A tyrosine on one strand of the target, an Xcc1710-like domain-containing protein from Burkholderia, stands out at this binding site. The binder, a nanobody, starts with its CDR3 loop along that strand and CDR2 against nearby loops. All structures and binding effects described here are computed, and none has been measured.

Target sequence: MHHSGSPAGAAPTGTARGRRRAHPSPWRPARRPGPLRPGAGQNGATGPTDTADNDLKLHQDPSEALNTVTGYGPDYVDINLARHEHSVIVLPAAPVMAWPVDAFEALEARHFELLLDPSPEVVIFGSGARLRFPHPRLTAALAARRIGVETMDFQAACRTYNILMGEGRKVAAALLIERPAA

Starting nanobody: DVQLVESGGGLVHPGGSLRLSCAASGRNLRDLIMGWFRQAPGKDREFVAAIIWATENKYYADSVQGRFTISRDNDKNSVYLQMNSLKPEDTAVYYCAARDLLGSSLGRGGFAYWGRGTQVTVSS

The predicted pose of the binder on its target:
Amino acid sequence: MHHSGSPAGAAPTGTARGRRRAHPSPWRPARRPGPLRPGAGQNGATGPTDTADNDLKLHQDPSEALNTVTGYGPDYVDINLARHEHSVIVLPAAPVMAWPVDAFEALEARHFELLLDPSPEVVIFGSGARLRFPHPRLTAALAARRIGVETMDFQAACRTYNILMGEGRKVAAALLIERPAA
Amino acid sequence: DVQLVESGGGLVHPGGSLRLSCAASGRNLRDLIMGWFRQAPGKDREFVAAIIWATENKYYADSVQGRFTISRDNDKNSVYLQMNSLKPEDTAVYYCAARDLLGSSLGRGGFAYWGRGTQVTVSS
Repeated sequence: MHHSGSPAGAAPTGTARGRRRAHPSPWRPARRPGPLRPGAGQNGATGPTDTADNDLKLHQDPSEALNTVTGYGPDYVDINLARHEHSVIVLPAAPVMAWPVDAFEALEARHFELLLDPSPEVVIFGSGARLRFPHPRLTAALAARRIGVETMDFQAACRTYNILMGEGRKVAAALLIERPAA
Repeated sequence: DVQLVESGGGLVHPGGSLRLSCAASGRNLRDLIMGWFRQAPGKDREFVAAIIWATENKYYADSVQGRFTISRDNDKNSVYLQMNSLKPEDTAVYYCAARDLLGSSLGRGGFAYWGRGTQVTVSS
């Protein structure tokens, strides 16, 4: 089912990354400021993943930042501490791309064909809350280019992307974030 | 299970410089985001700077942008805060802190490990 990626060239470098949404301030000592009482921060256990907070303005050094997954939850993923509440395509050295699909059952070949242009060696597909494999016809264009697709659940996809990105691999993550049922 | 030890605090005149150090142990630092917070008397603890260990992505609060620089040293398992153009408003206890690189709604998403702090005083 899964393919080895084509021997595409070295990892891209040097472009501005989509690591920030306009005006997000994701850095807080805890997910909410309440847990950081004066004098109480020595063992500040915290709750769930931080929500971006517009109380704090943060400046990322632009010179060499790679897109790194810094958090996830049932309906979001944080890339470089910026929250995305929709499906995304993540590459190490390019802006984060919105991935216009919000349900596994809505996946079409055209959604995976978006990865032909950046042409990674391997795509890490995070299928959401549980492991679900896309039908081979959906990834056929990638296979024709020898771009492997590795399917895993969301948590595993985030971790695996960070590992491969940190190794300098030309990796992309296609991370499905599904909308809750209405 | 990360132990953090700050050093380098002290008294400095306005416009001066100071370098804080934080030695870390107990975990693989490549799985961490490390940073600095500060707390002035009577105020809430506030974010100063952070660095993703693995990629060296760096982040700064608006109030210190352009004056402070965070960095790390793999060989010494240490994070540094170079503070330049210091102002009286920078007077605070400075804390080294760490969080997991990957925070999740089922896990810890905020800074969970803290040092004891080091005093920085900027005064004539």

Residues are numbered sequentially along each chain, without an antibody numbering scheme. Mutations are always in the nanobody, and each design is compared with the parent, the best design so far.

## G103L

G103 in CDR3 hydrogen-bonds, backbone to backbone, with the target's T70 and Y72. What does G103L do?

Prediction: Binding is stronger, and this design becomes the parent. L103 keeps those bonds, while a shift brings neighbouring L102 against the target's G71 and S105 against its Y76. Leucine is less flexible than glycine and may steady the loop along the strand.

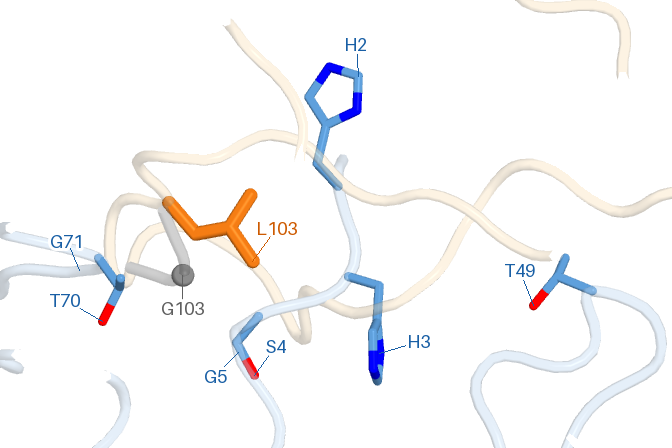
G103L near the target's T70 and G71, with the old residue gray, the new one orange and target residues blue. Dashes in these pictures mark polar contacts in a single prediction; the text follows the consensus of the predictions, so the two can differ.

## R99T

R99 in CDR3 donates a hydrogen bond to the backbone of the target's T70. How does R99T fare?

Prediction: It binds far worse. T99 has no lasting target contact, and the nanobody adopts a different pose. Threonine is probably too short to reach the backbone that arginine holds.

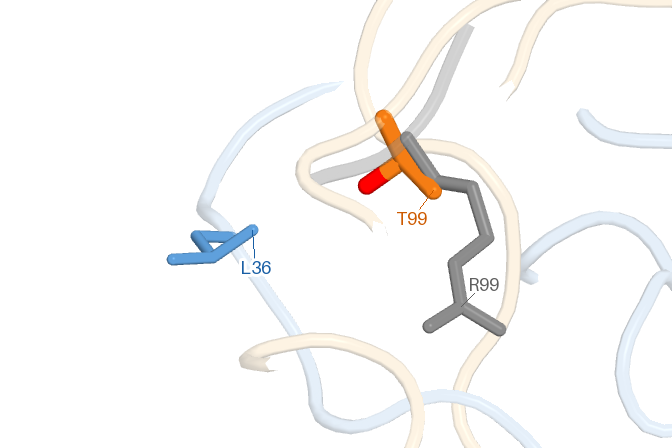
R99T with the target's L36, the old binder overlaid on the new pose.

## R108K

R108 in CDR3 rests against the target's A45. Does the charge-preserving R108K make a difference?

Prediction: The mutation is harmless but brings no gain, so the parent stays. K108 only grazes the target's R17, and the nanobody's D62 lets go of target H59. Arginine's particular contact seems dispensable.

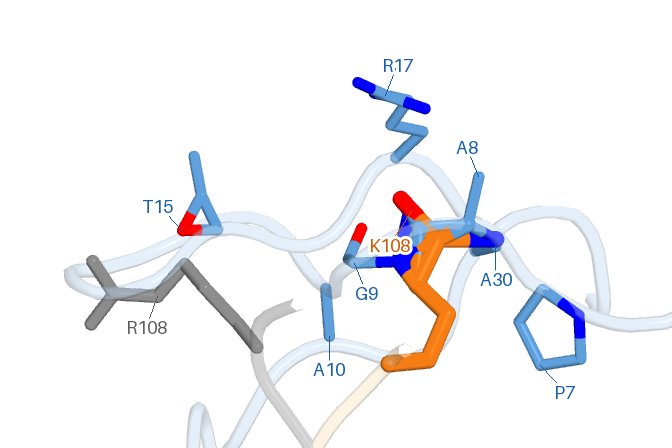
R108K near the target's T15, R17 and A30, the old binder overlaid on the new pose.

## Y59A+S104L+A112M

Y59 in CDR2 lies against the target's L58, Q60 and L81. In CDR3, S104 touches target Y72, while A112 has no regular contact. What follows from Y59A+S104L+A112M?

Prediction: The modelled interface deteriorates sharply, leaving no reliable pose. Alanine may leave a gap beside the target's leucines, but either of the other mutations could be responsible.

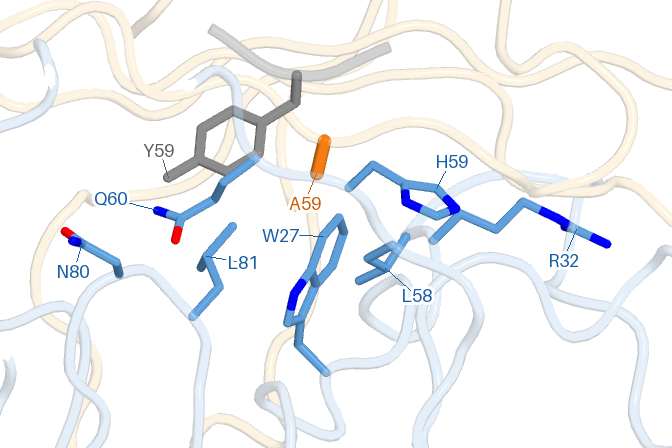
Y59A among the target's W27, L58, Q60 and L81.

## F111L

F111 in CDR3 makes no consistent target contact in the parent. What happens with F111L?

Prediction: Binding is much weaker, and the nanobody cannot be placed with confidence. Target contacts do not explain this. The aromatic ring may support CDR3 from within the nanobody.

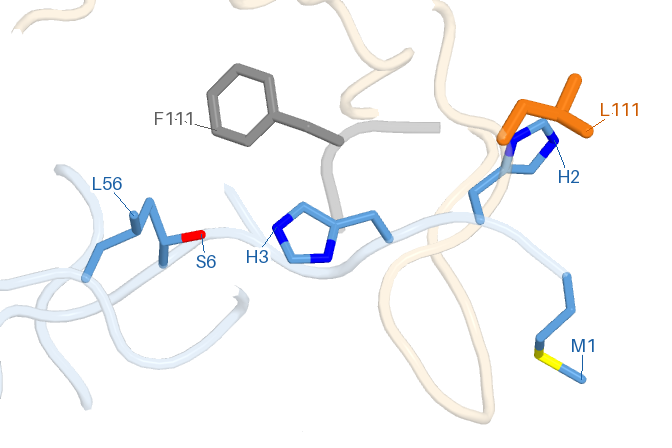
F111L near the target's H2, H3 and L56, the variant overlaid on the parent's pose.

## L103Y

L103 pairs its backbone with the target's T70 and Y72. What is the effect of an aromatic ring here, in L103Y?

Prediction: It is very harmful. The backbone bonds survive, and the shifted pose changes contacts around the target's H59, which hardly explains so large a loss. Leucine may offer useful restraint without tyrosine's bulk.

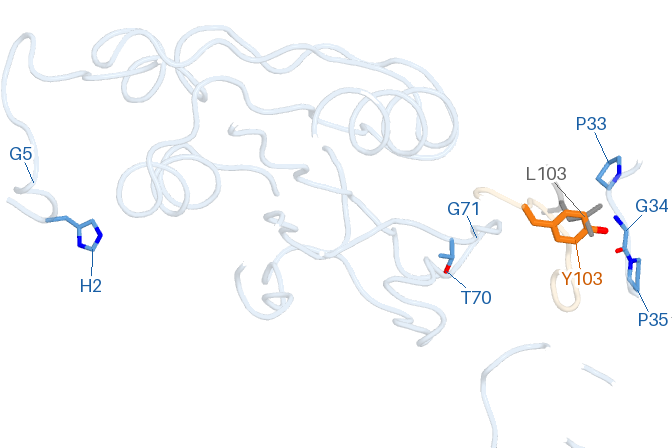
L103Y with the target's P33, P35, T70 and G71.

## L102Y

L102 in CDR3 nestles between the target's V69, T70, G71 and Y72 and its helix residues C158 and R159. How does L102Y compare?

Prediction: This design binds much worse and has no dependable pose. The hollow between strand and helix probably fits a branched leucine better than a long, rigid ring.

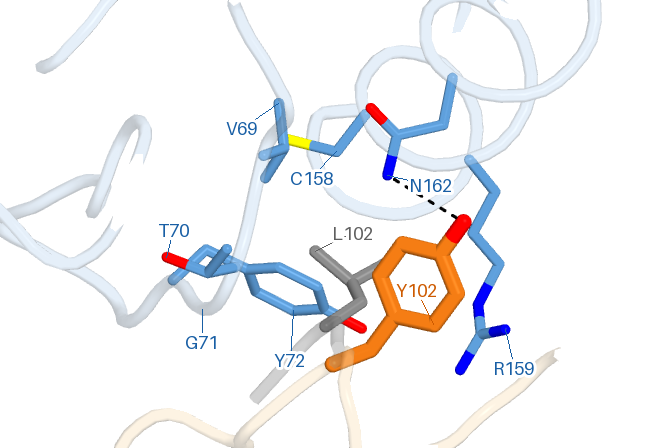
L102Y amid the target's V69, Y72, C158 and R159.

## L106K+G107S+R108K

In CDR3, L106 and G107 have no persistent target contacts, and R108 touches the target's A45. What comes of L106K+G107S+R108K?

Prediction: The modelled interface improves, and all three mutations are carried forward. The pose shifts, yet no new residue holds the target steadily, so the contacts leave the gain unexplained. R108K alone changed little, which suggests that the more polar residues at 106 and 107 contribute, separately or in combination.

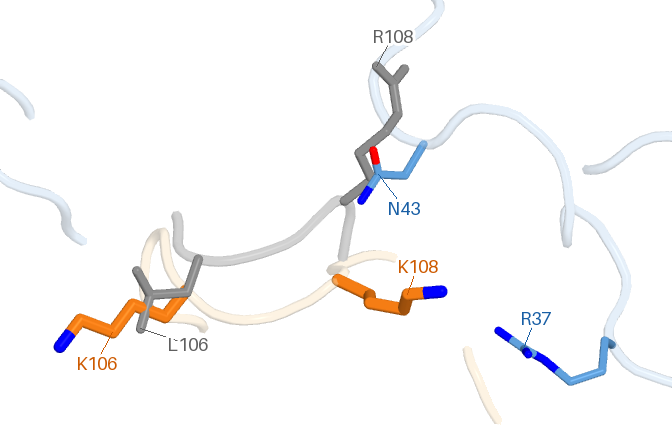
R108K and L106K with the target's R37 and N43, the old binder overlaid on the new pose.

## Y59D+L102F

Y59 now touches the target's W27, Q60 and L81, while L102 lies against target residues V69 to Y72 and R159. Where does Y59D+L102F lead?

Prediction: Binding is far weaker, with no credible pose. Aspartate brings a charge to a largely nonpolar patch, and phenylalanine may crowd the hollow as tyrosine seemed to. Either could account for the loss.

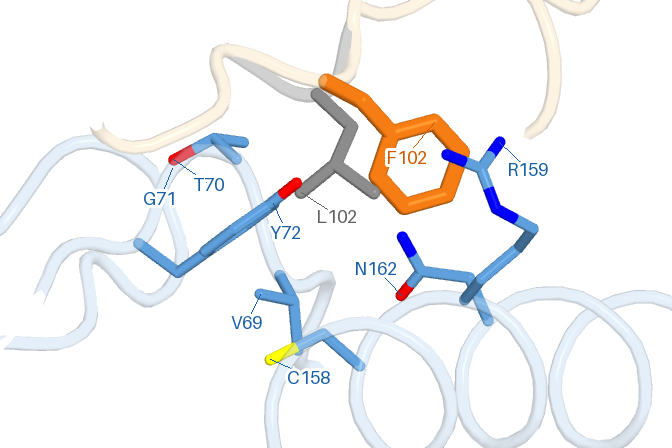
L102F near the target's V69, Y72, C158 and R159, the variant overlaid on the parent's pose.

## Y59L+G109L

Y59 sits against the target's W27, Q60 and L81, and G109 in CDR3 has no stable contact. What does Y59L+G109L change?

Prediction: The design binds better and becomes the parent. L59 meets the target's L58, Q60 and L81, and L109 leans on its D53. In the shifted pose, the nanobody's I52 reaches target N80, and S104 hydrogen-bonds to the backbone of target Y72. Leucine plausibly keeps nonpolar packing at 59 while letting CDR3 settle, though neither mutation can be credited alone.

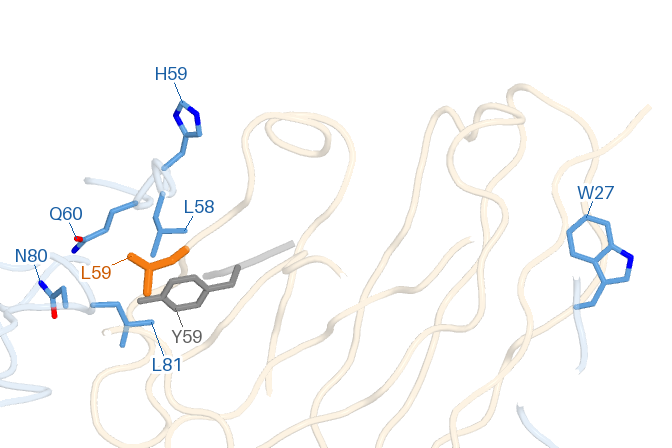
Y59L beside the target's W27, L58, Q60 and L81.

## S104M+K106S+F111V

S104 touches the target's Y72 and bonds to its backbone. The backbone of K106 now bonds to target N54 and R83, and F111 has no steady partner. How does S104M+K106S+F111V perform?

Prediction: The combination is expected to hurt badly. M104 still touches Y72 but has no hydroxyl for the hydrogen bond, and S106 loses hold of the target. V111 and other nanobody residues meet target W27, apparently without making up for the loosened CDR3.

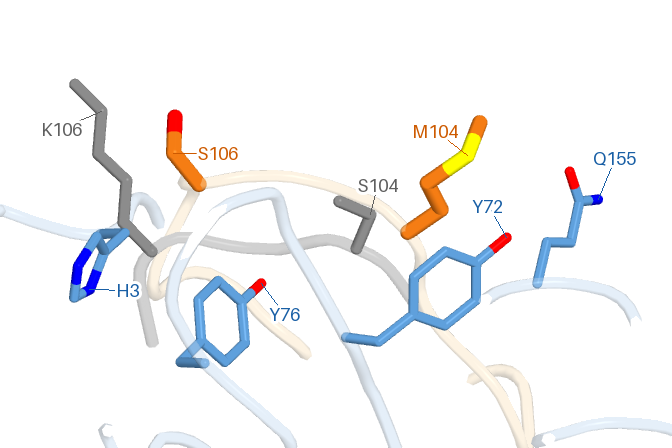
K106S and S104M near the target's Y72, Y76 and Q155, the old binder overlaid on the new pose.

## L102K+L109W

L102 fills the hollow by the target's Y72 and C158, and L109 touches its D53. What is the result of L102K+L109W?

Prediction: The modelled interface deteriorates greatly. K102 has no lasting contact, while W109 moves to the target's L56, L58 and L81. Lysine's charge probably suits the hollow poorly, especially beside target R159, although the tryptophan may share the blame.

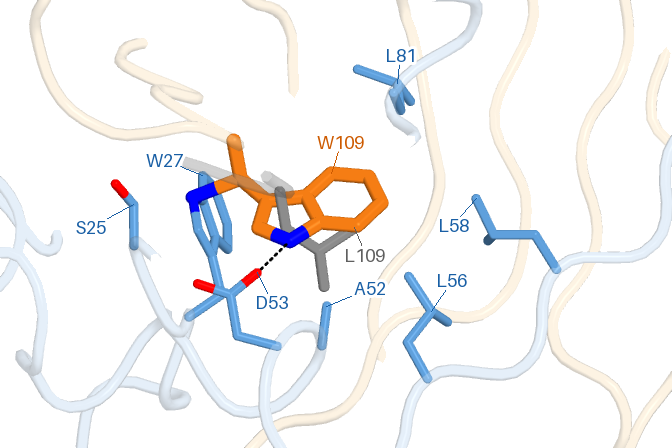
L109W with the target's D53, L56, L58 and L81.

## K108P

K108 now lies against the target's D53 and N54. Its backbone bonds to N54, and its side chain to the backbones of N54 and target L56. What does K108P do?

Prediction: Binding is weaker. P108 touches the target's D78 and R83 instead, and neighbouring K106, S107 and L109 lose contacts with target D53 and N54. Proline has neither a backbone NH nor an amino group to donate, which likely unravels this polar network.

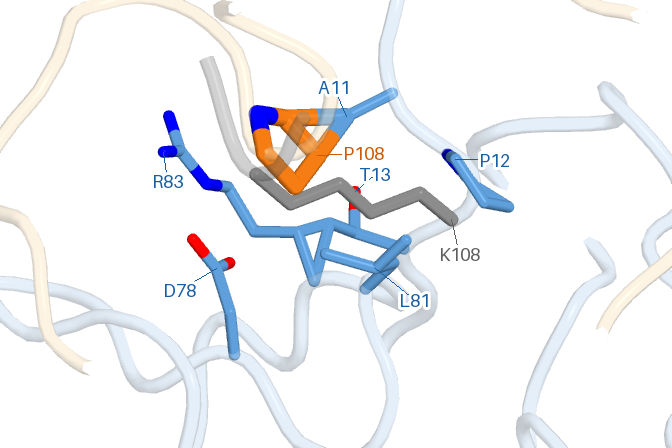
K108P near the target's D78, L81 and R83, the old binder overlaid on the new pose.

## I52N

I52 in CDR2 rests on the target's N80. How does a polar residue of similar size fare, in I52N?

Prediction: It is strongly harmful, and the pose becomes uncertain. Although its neighbour on the target is polar, this position seems to need nonpolar bulk, perhaps also to shape CDR2.

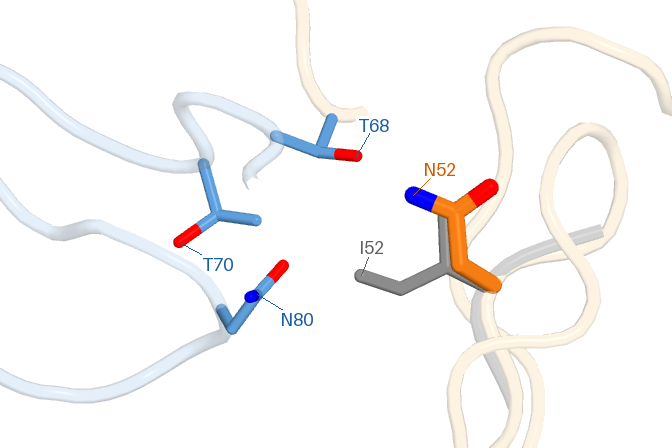
I52N near the target's T68, T70 and N80, the variant overlaid on the parent's pose.

## K58I+S104T

K58 in CDR2 pairs its backbone with the target's D61, and S104 touches and hydrogen-bonds to target Y72. What happens with K58I+S104T?

Prediction: The design binds far worse. I58 keeps the pairing and adds packing on D61. T104 still touches Y72 but loses the hydrogen bond, and CDR3 also loses contacts with target D53, N54 and C158. Threonine's methyl group may misalign the loop, or removing a positive charge beside D61 may be costly.

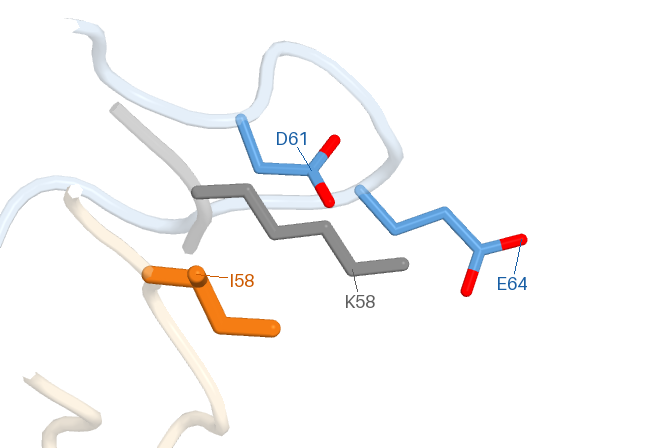
K58I beside the target's D61 and E64.

## L102I+K106F+F111Y

L102 spans the target's strand and helix, K106 bonds through its backbone to target N54 and R83, and F111 lacks a regular contact. What follows from L102I+K106F+F111Y?

Prediction: Binding is much weaker. I102 retains only the target's Y72 and R159, and F106 makes no steady contact, though Y111 gains a hydrogen bond to target D53. Isoleucine branches closer to the backbone and may fill the hollow less well, but its effect is not isolated.

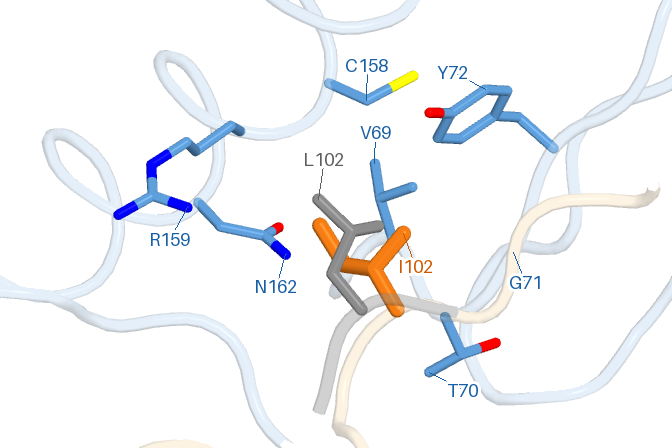
L102I near the target's V69, Y72, C158 and R159, the old binder overlaid on the new pose.

## L109F

L109 leans against the target's D53. How does the larger side chain of L109F compare?

Prediction: It is expected to hurt. F109 turns to the target's L58, while S104, S105 and K106 lose hydrogen bonds to target Y72, R83 and N54, respectively. Like tryptophan, the ring seems drawn to the nonpolar patch, here pulling CDR3 out of position.

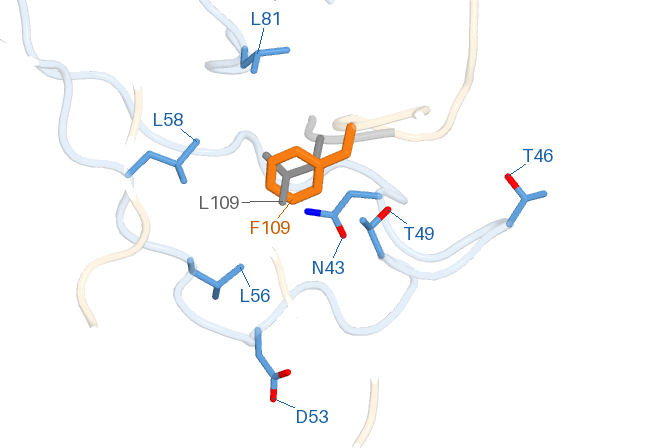
L109F among the target's D53, L56, L58 and L81.

## L101Q+S105A

In CDR3, L101 touches the target's T68, and the backbone of S105 bonds to target Y76 and R83. What is the effect of L101Q+S105A?

Prediction: Binding is essentially unchanged, and the parent stays. Q101 still touches T68, while A105 keeps the backbone bonds and reaches target P48. Those bonds need no serine hydroxyl, which probably explains the tolerance at 105.

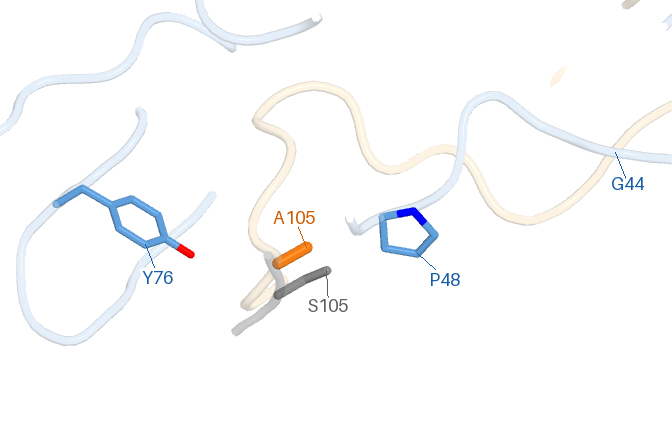
S105A near the target's G44, P48 and Y76.

## What this target wants

The best design carries Y59L+G103L+L106K+G107S+R108K+G109L and is predicted to bind far better than the starting nanobody.

Final sequence: DVQLVESGGGLVHPGGSLRLSCAASGRNLRDLIMGWFRQAPGKDREFVAAIIWATENKLYADSVQGRFTISRDNDKNSVYLQMNSLKPEDTAVYYCAARDLLLSSKSKLGFAYWGRGTQVTVSS

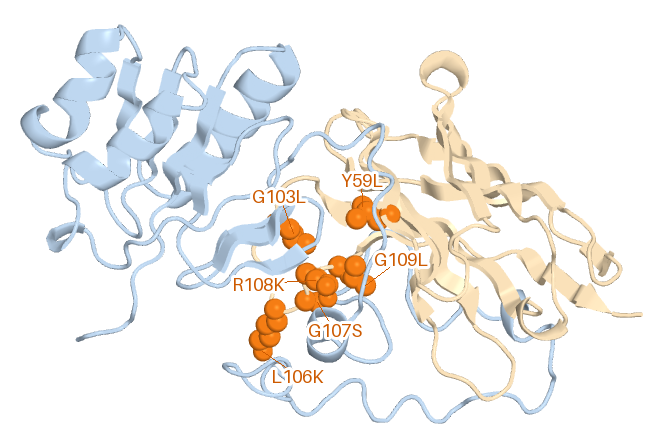
The final complex, with the target pale blue, the nanobody pale orange and side chains that differ from the start as orange spheres.

The predictions favor a CDR3 fastened along the target's T70 to Y72. Arginine at 99 reaches the target backbone, leucine at 102 fills the hollow beside target C158 and R159, and leucine at 103 pairs with the strand, outperforming glycine and tyrosine. Serine at 104 adds a hydrogen bond, though its replacements appear only in combinations.

Further along, the models favor polar K106, S107 and K108 facing the target's D53 and N54, followed by leucine at 109. Phenylalanine at 111 is worth keeping despite its lack of steady target contact. Positions 101 and 105 look more forgiving.

In CDR2, the favored side chains are nonpolar: isoleucine at 52 against target N80, and leucine at 59 against target L58 and L81. The backbones of the nanobody's K58 and Y60 pair with target D61 and H59.

The predictions argue against aromatic rings at 102, 103 and 109, threonine at 99, asparagine at 52 and proline at 108. Charges at 59 and 102 are also suspect, though seen only alongside other mutations. New contacts generally do not pay when they come at the cost of CDR3's existing hold.